The target was the ATP-dependent Clp protease adapter protein ClpS from Spirochaeta thermophila.

Target sequence: MEDIAAREGTVAEEWTPLFEEEEAVEEETEVSEPEMYWVVLLNDDFTPMEFVVDILVDIFHKDRVEATKIMLTVHRTGKGKVATYPYDIAVTKVAQVHRRAREAGHPLRCTVEKA

Starting binder sequence: SVSNLTPEEYAERYKEMYKRLVELSDRVDEYEEQGMSPEALAEAKRYFIMALEAIMAEVEAYKNQ

Backbone model:
């Protein structure tokens, strides 16, 4: 018995519609716009300029021109708004900044504030 | 010739380079607001990044002298 009987063993392939149904159910879930939060860098006298620029490029995906402008704003005014995210993502970005800074031996601080 | 900088000489040089960096940042902003050509804006941005790289090189050189 060739092709045909083996094709009934396609239970795993028929399982594929389950994935699609789960996606459809999630698509039917009503989603409101999340509240957005600024991630804000704070100035200090010890963190090198190049580290701040690198953080802005690597974690926040800024090009070097924009990253440098933000770094200058932080240095000149005491703080700088970087980008907005939903709360959980903003907190994750803050944690990434703090982890990179402490691993490199810098006191750089980052906070969130409601947009 | 090259010689080590005193702290006072370094501070003065740093202030001048930082002032230049701020001026170039302002120029980029002005060029964006005025709608300057893409080529003029790209050149202004290049000078801005060159000024940043110069400060970073000076800081590193002073730290290692």
């Amino acid at each position: 018995m060739e092709d045909i009987a083996a094709r009934e063993g396609t239970v795993a392939e028929e399982w594929t519609p389950l994935f699609e149904e789960e996606e459809a159910v999630e698509e039917e879930t009503e989603v409101s716009e999340p509240e957005m939060y600024w991630v804000v860098l704070l100035n200090d006298d010890f963190t090198p300029m190049e580290f701040v620029v690198d953080i802005l490029v690597d974690i926040f995906h800024k090009d070097r021109v924009e990253a440098t402008k933000i770094m200058l704003t932080v240095h000149r005014t005491g703080k700088g708004k970087v980008a907005t995210y939903p709360y959980d993502i903003a907190v994750t970005k803050v944690a990434q900044v703090h982890r990179r800074a402490r691993e490199a031996g810098h006191p750089l601080r980052c906070t969130v504030e409601k947009a | 010739s090259v010689s080590n900088l005193t702290p006072e000489e370094y501070a003065e040089r740093y202030k001048e380079m930082y002032k230049r960096l701020v001026e170039l940042s302002d120029r980029v902003d002005e060029y964006e607001e005025q709608g300057m050509s893409p080529e003029a804006l790209a050149e202004a941005k290049r000078y801005f990044i060159m000024a940043l790289e110069a400060i970073m090189a000076e800081v590193e050189a002073y730290k290692n002298q």

All structures and effects described here were computed, not measured, and each outcome reflects how a predicted interface scored.

Round 1 made the replacements D29→F + F48→L in the starting binder, and the predicted effect was strongly negative. D29, on the binder's first helix, had formed a salt bridge with target K69, while F48, on the second, had packed against target V65, T68, K69 and L72. The variant could not be docked reliably, and neither change could be blamed alone.

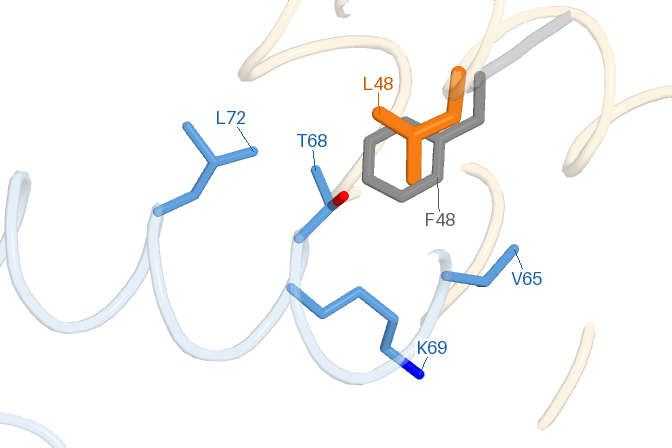
F48→L is shown with target V65, T68, K69 and L72, with the old side chain gray, the new one orange and target residues blue. Here and below, any dashes link polar atoms that lie close in one sampled model; a bond that most other predictions lack is treated as absent in the text.

In round 2, Y18→N gave a much poorer predicted binder. On the first helix, Y18 had rested against target M49, L72 and H75 and hydrogen-bonded to H75. No dependable complex emerged with asparagine, which can form hydrogen bonds but probably lacked the reach and surface of the ring.

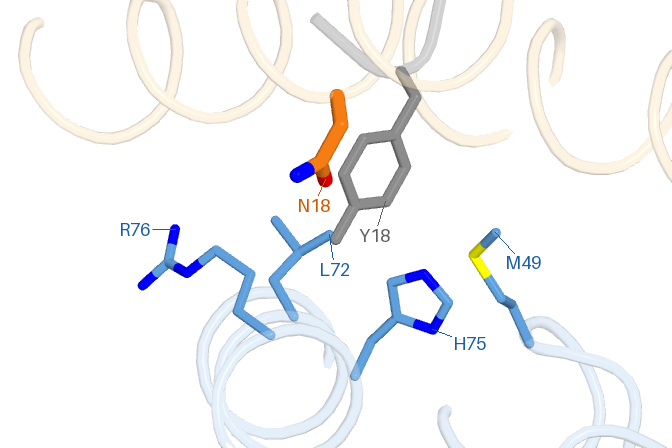
Y18→N is shown with target M49, L72, H75 and R76.

With F48→E in round 3, predicted affinity fell sharply. The binder's placement became uncertain. Although target K69 offered a nearby positive charge, the phenylalanine had also covered V65 and L72, where a carboxylate would be costly to bury.

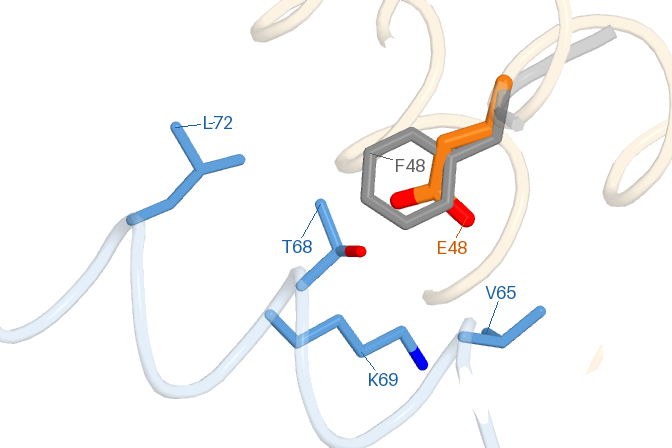
F48→E, overlaid on the earlier design's pose, is shown with target V65, T68, K69 and L72.

Round 4 tried F48→Q, which was far inferior by the score. Glutamine is uncharged, yet it too left the binding mode unresolved. This suggested that polarity in general suited the patch around target T68 and L72 poorly.

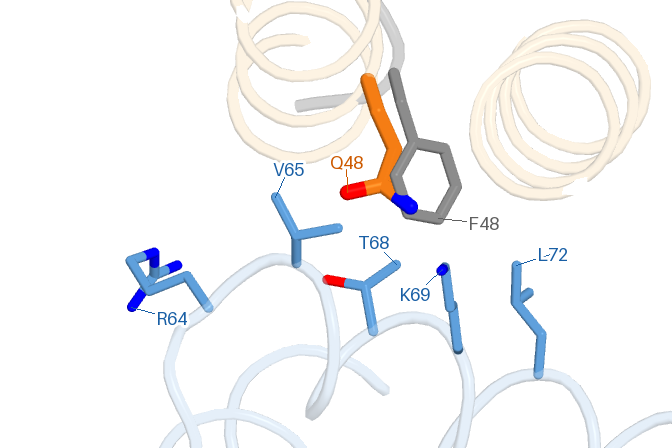
F48→Q is shown with target R64, V65, T68, K69 and L72.

V22→W + K45→E, in round 5, was predicted to be highly deleterious. On the first helix, V22 had touched target R76, and tryptophan reached L72 as well. On the second, K45 had packed against target V65, whereas glutamate made no lasting contact. Either the added bulk or the lost packing could have been responsible.

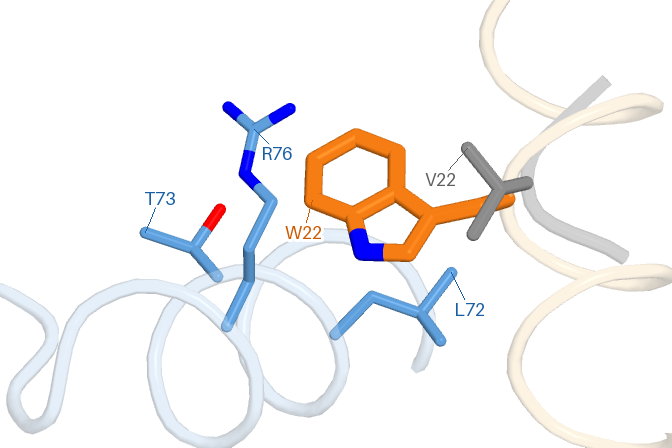
V22→W is shown with target L72, T73 and R76.

In round 6, D29→S was superior by the score. The salt bridge to target K69 gave way to a hydrogen bond with the same lysine. Binder E32 already paired with K69, so a small, neutral partner may have served better than a second carboxylate. This variant became the working design.

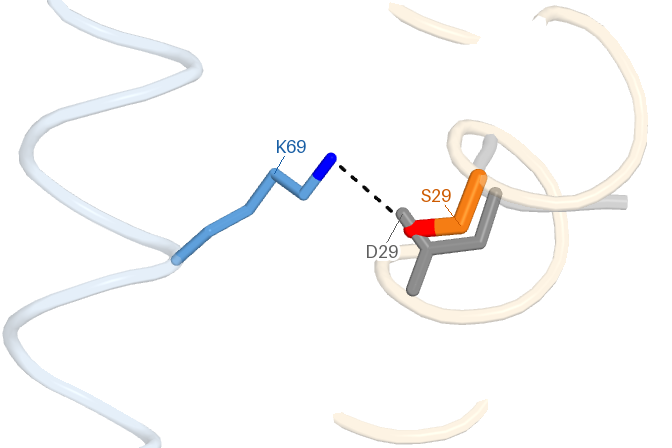
D29→S is shown with target K69.

Round 7 introduced V22→I, and predicted affinity dropped steeply. Isoleucine kept the contact with target R76 and added L72, so the contacts did not explain the loss. Both larger residues tried here had reached L72 in poorly scoring designs, hinting that space was limited.

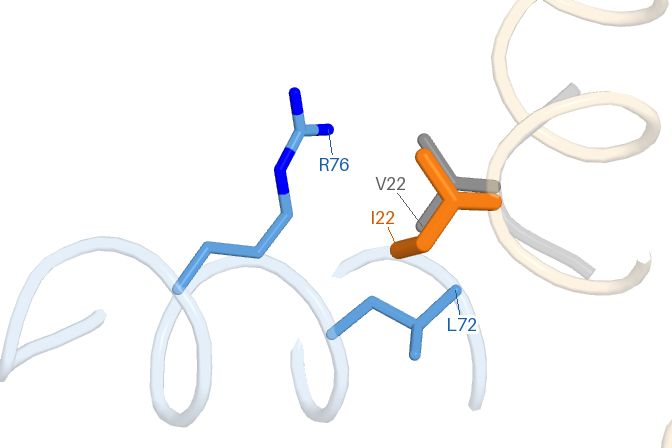
V22→I is shown with target L72 and R76.

For E32→R in round 8, the predicted effect was strongly negative. The glutamate on the first helix had formed the remaining salt bridge to target K69, and without it no trustworthy complex was found. Arginine presumably turned an attraction into a repulsion.

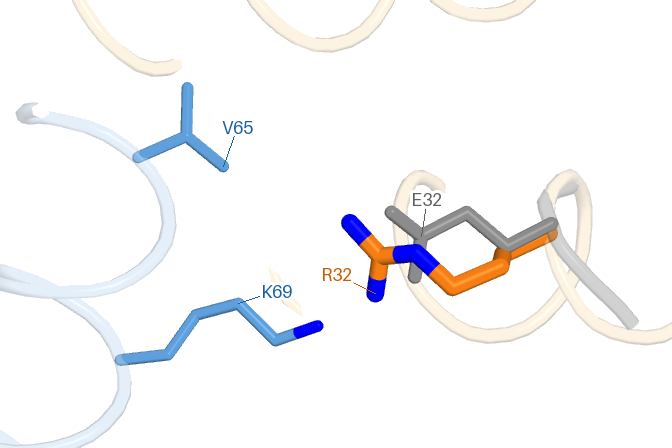
E32→R, overlaid on the earlier design's pose, is shown with target V65 and K69.

Round 9 combined V28→F + F48→L and produced a far poorer predicted binder. V28, on the first helix, had only grazed target V65, while F48 had spanned V65, T68, K69 and L72. The variant had no well-defined placement. A ring at 28 might have crowded the interface, but the two replacements were not separated.

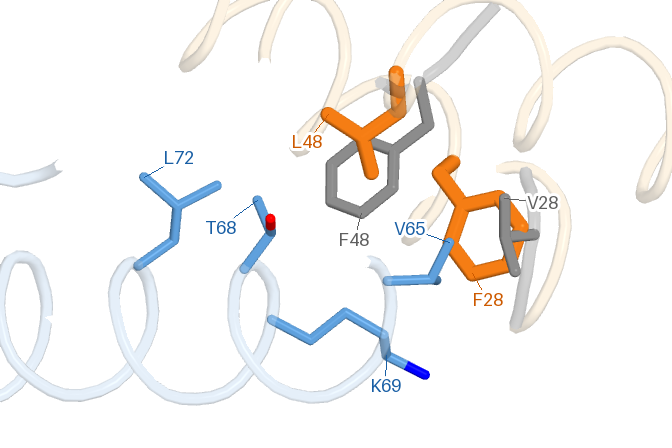
F48→L and V28→F are shown with target V65, T68, K69 and L72.

Round 10 applied Y18→N to the working design carrying S29, and the result was far inferior by the score. Here the tyrosine had contacted target R76 as well as M49, L72 and H75, keeping its hydrogen bond to H75. As in round 2, asparagine left the docking uncertain.

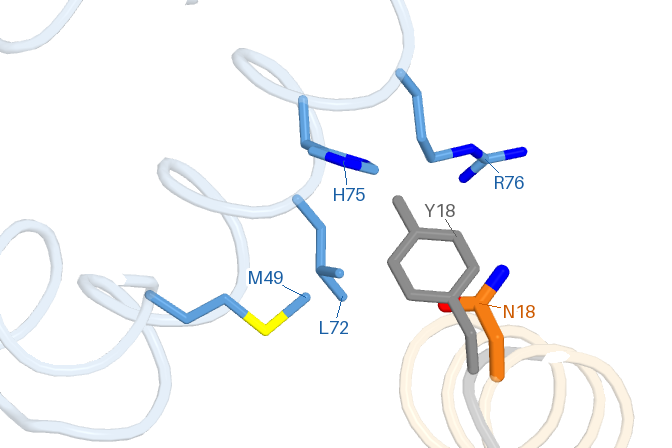
Y18→N, overlaid on the earlier design's pose, is shown with target M49, L72, H75 and R76.

In round 11, F48→Q on the same background lowered predicted affinity greatly. No reliable complex formed once the ring over target V65, T68, K69 and L72 was gone. The amide appeared no better suited to this patch with serine at 29 than with aspartate.

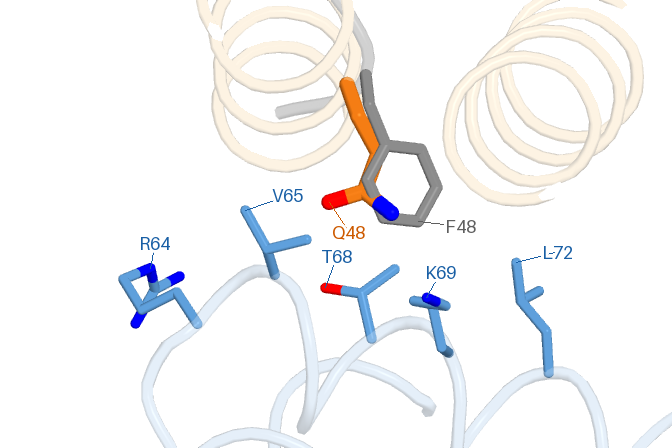
F48→Q is shown with target R64, V65, T68, K69 and L72.

M56→H, in round 12, was predicted to be deleterious. Like methionine, the histidine on the second helix packed against target E50, and binder V28 gained a contact with target K69. No lost contact accounted for the decline, though the more polar imidazole may have been a worse packing partner.

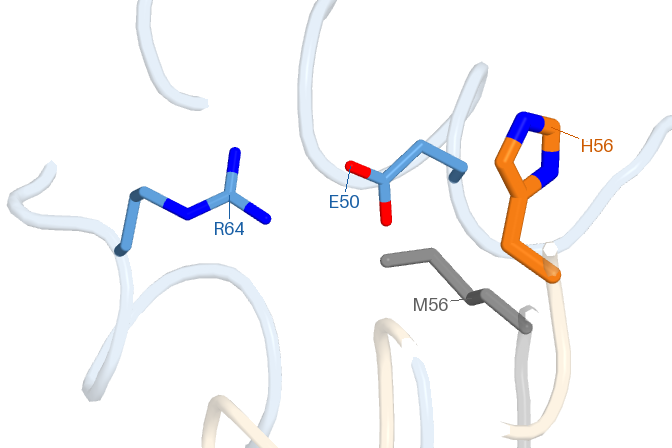
M56→H is shown with target E50 and R64.

Round 13 paired L21→F + L52→A, with a large negative predicted effect. L21, on the first helix, had lain against target L72, and L52, on the second, against T68. The variant found no convincing position on the target. Crowding at 21, a cavity at 52, or both could have been the cause.

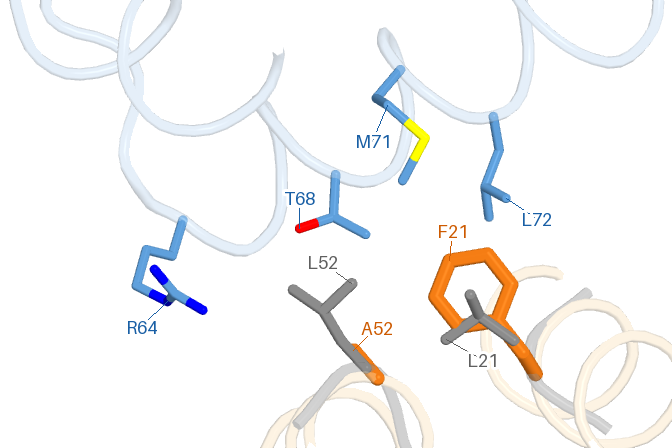
L21→F and L52→A, overlaid on the earlier design's pose, are shown with target R64, T68, M71 and L72.

With Y18→D in round 14, the design was a much poorer predicted binder. Its docking could not be trusted. Like asparagine, aspartate was probably too short and polar to reproduce the tyrosine's packing on target M49, L72, H75 and R76, despite the arginine's complementary charge.

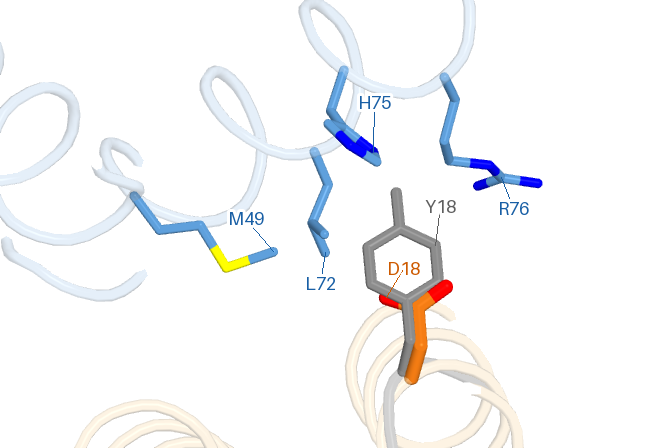
Y18→D, overlaid on the earlier design's pose, is shown with target M49, L72, H75 and R76.

Round 15 tested I49→D + M56→F, and predicted affinity fell heavily. On the second helix, I49 had packed against target R64 and V65, while aspartate formed only a salt bridge with R64. F56 extended the methionine's contact with target E50 to M49 and V53. The binder also shifted, and its Y14 took over from Y18 the packing on target M49 and H75 and the hydrogen bond to H75. The new contacts apparently did not make up for what was disturbed.

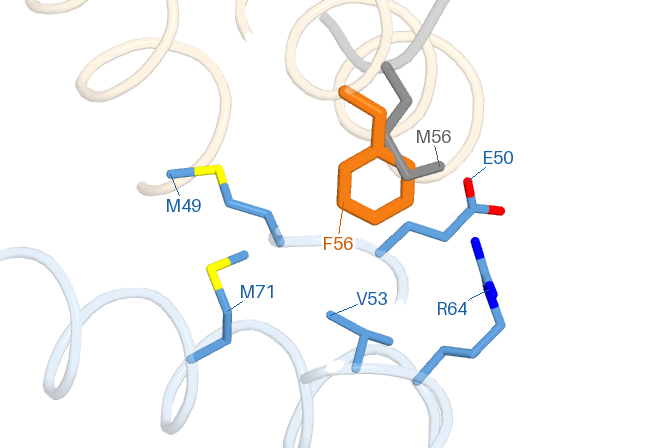
M56→F is shown with target M49, E50, V53, R64 and M71.

In round 16, F48→L + M50→E was predicted to be beneficial. Leucine kept only target T68 of the phenylalanine's partners, and binder position 50, on the second helix, made no persistent target contact as either residue. The contacts did not explain the gain, and neither replacement could be credited alone. Still, a ring at 48 was evidently not essential, and the losses in rounds 1 and 9 may have owed more to the accompanying phenylalanines. Both replacements joined S29 in the working design.

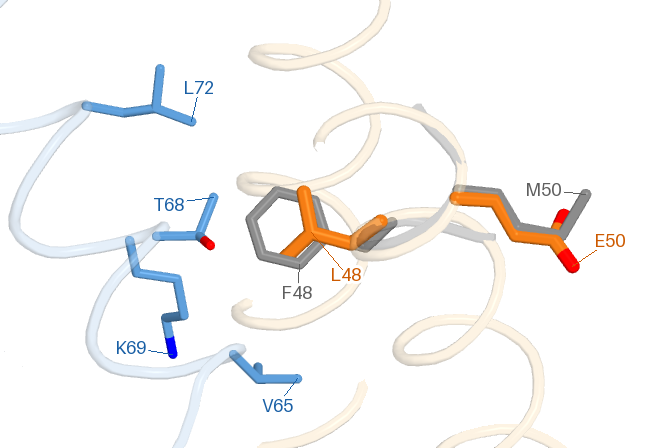
F48→L and M50→E are shown with target V65, T68, K69 and L72.

Round 17 made M56→F alone, and predicted affinity rose. Phenylalanine kept the contact with target E50 and added M49, plausibly because a broad nonpolar ring covered this surface better than methionine or histidine. This pointed to I49→D as the likelier problem in round 15, although the backgrounds differed. F56 was carried forward.

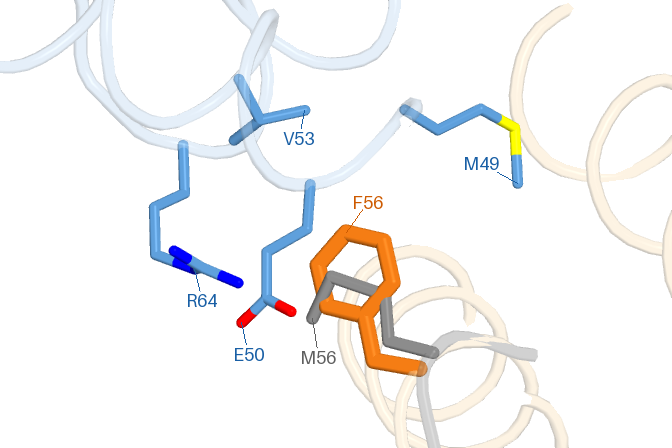
M56→F is shown with target M49, E50, V53 and R64.

D26→S, in round 18, was predicted to be about neutral. D26, on the first helix, had formed a salt bridge with target R76, and serine made no consistent contact. The ion pair seemed to contribute little, as is common for those exposed to water. The working design kept D26.

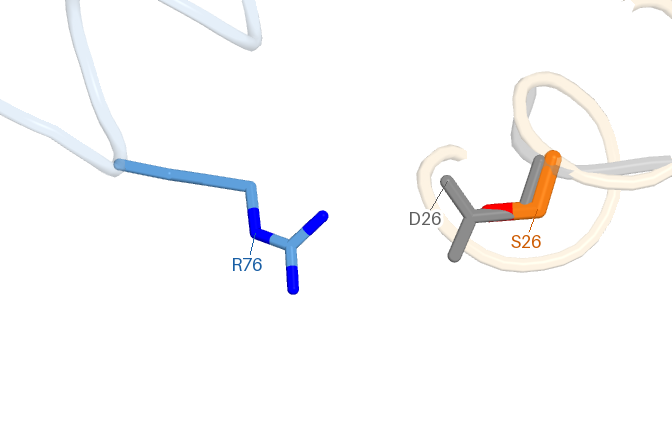
D26→S is shown with target R76.

In round 19, L52→F was far inferior by the score. Leucine had touched only target T68, whereas phenylalanine also reached M49, E50, V53 and M71. However, binder F56 lost its contact with target M49, and binder E32 came close to the like-charged target E66. The larger ring may have competed with F56 and nudged the helices into a less favorable arrangement.

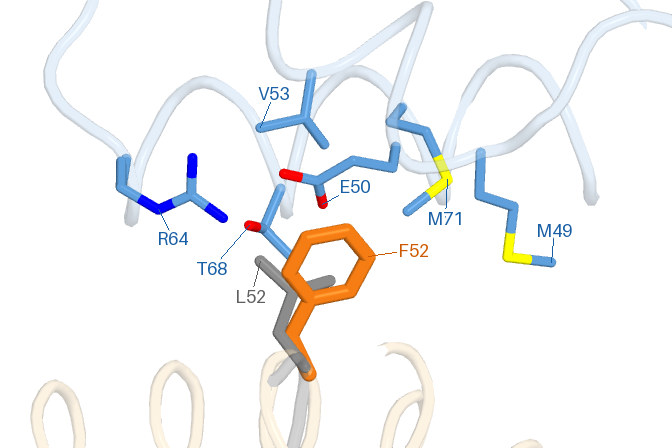
L52→F is shown with target M49, E50, V53, R64, T68 and M71.

The best design was the one from round 17, carrying D29→S + F48→L + M50→E + M56→F. It was a far better predicted binder than the start, and its interface was modelled with confidence.

Final binder sequence: SVSNLTPEEYAERYKEMYKRLVELSDRVSEYEEQGMSPEALAEAKRYLIEALEAIFAEVEAYKNQ

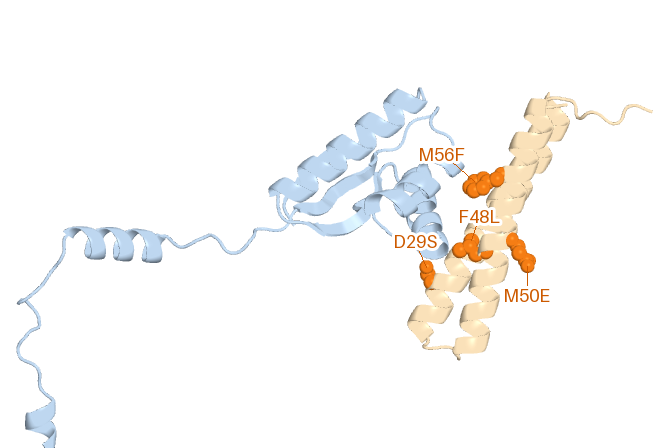
The whole final complex is shown with the target pale blue, the binder pale orange and the side chains that differ from the start as orange spheres.

Overall, the predictions favored two binder helices presenting well-fitted nonpolar side chains to the target's helical surface, supported by polar contacts. On the first helix, they favored tyrosine at 18, packing on target M49, L72 and H75 and hydrogen-bonding to H75, with leucine at 21 against L72 and a small valine at 22 against R76. Target K69 was best served by serine at 29 and glutamate at 32, while the salt bridge from binder D26 to target R76 appeared dispensable.

On the second helix, the predictions favored leucines at 48 and 52 against target T68, the former adopted together with glutamate at 50, and phenylalanine at 56 against target M49 and E50. Binder K45 on target V65 and I49 on R64 and V65 were retained but never varied alone, and the salt bridge from binder E53 to target R64 went untested.

The predictions disfavored short polar residues at 18, polar or acidic ones at 48, a positive charge at 32, histidine at 56, and extra bulk at 22 or 52. Phenylalanine at 21, 28 or 29, tryptophan at 22, acids at 45 or 49 and alanine at 52 appeared only in poorly scoring pairs, so the evidence against each was weaker. Touching more of the target did not by itself raise predicted affinity, and added bulk seemed to help only where it left neighboring contacts in place.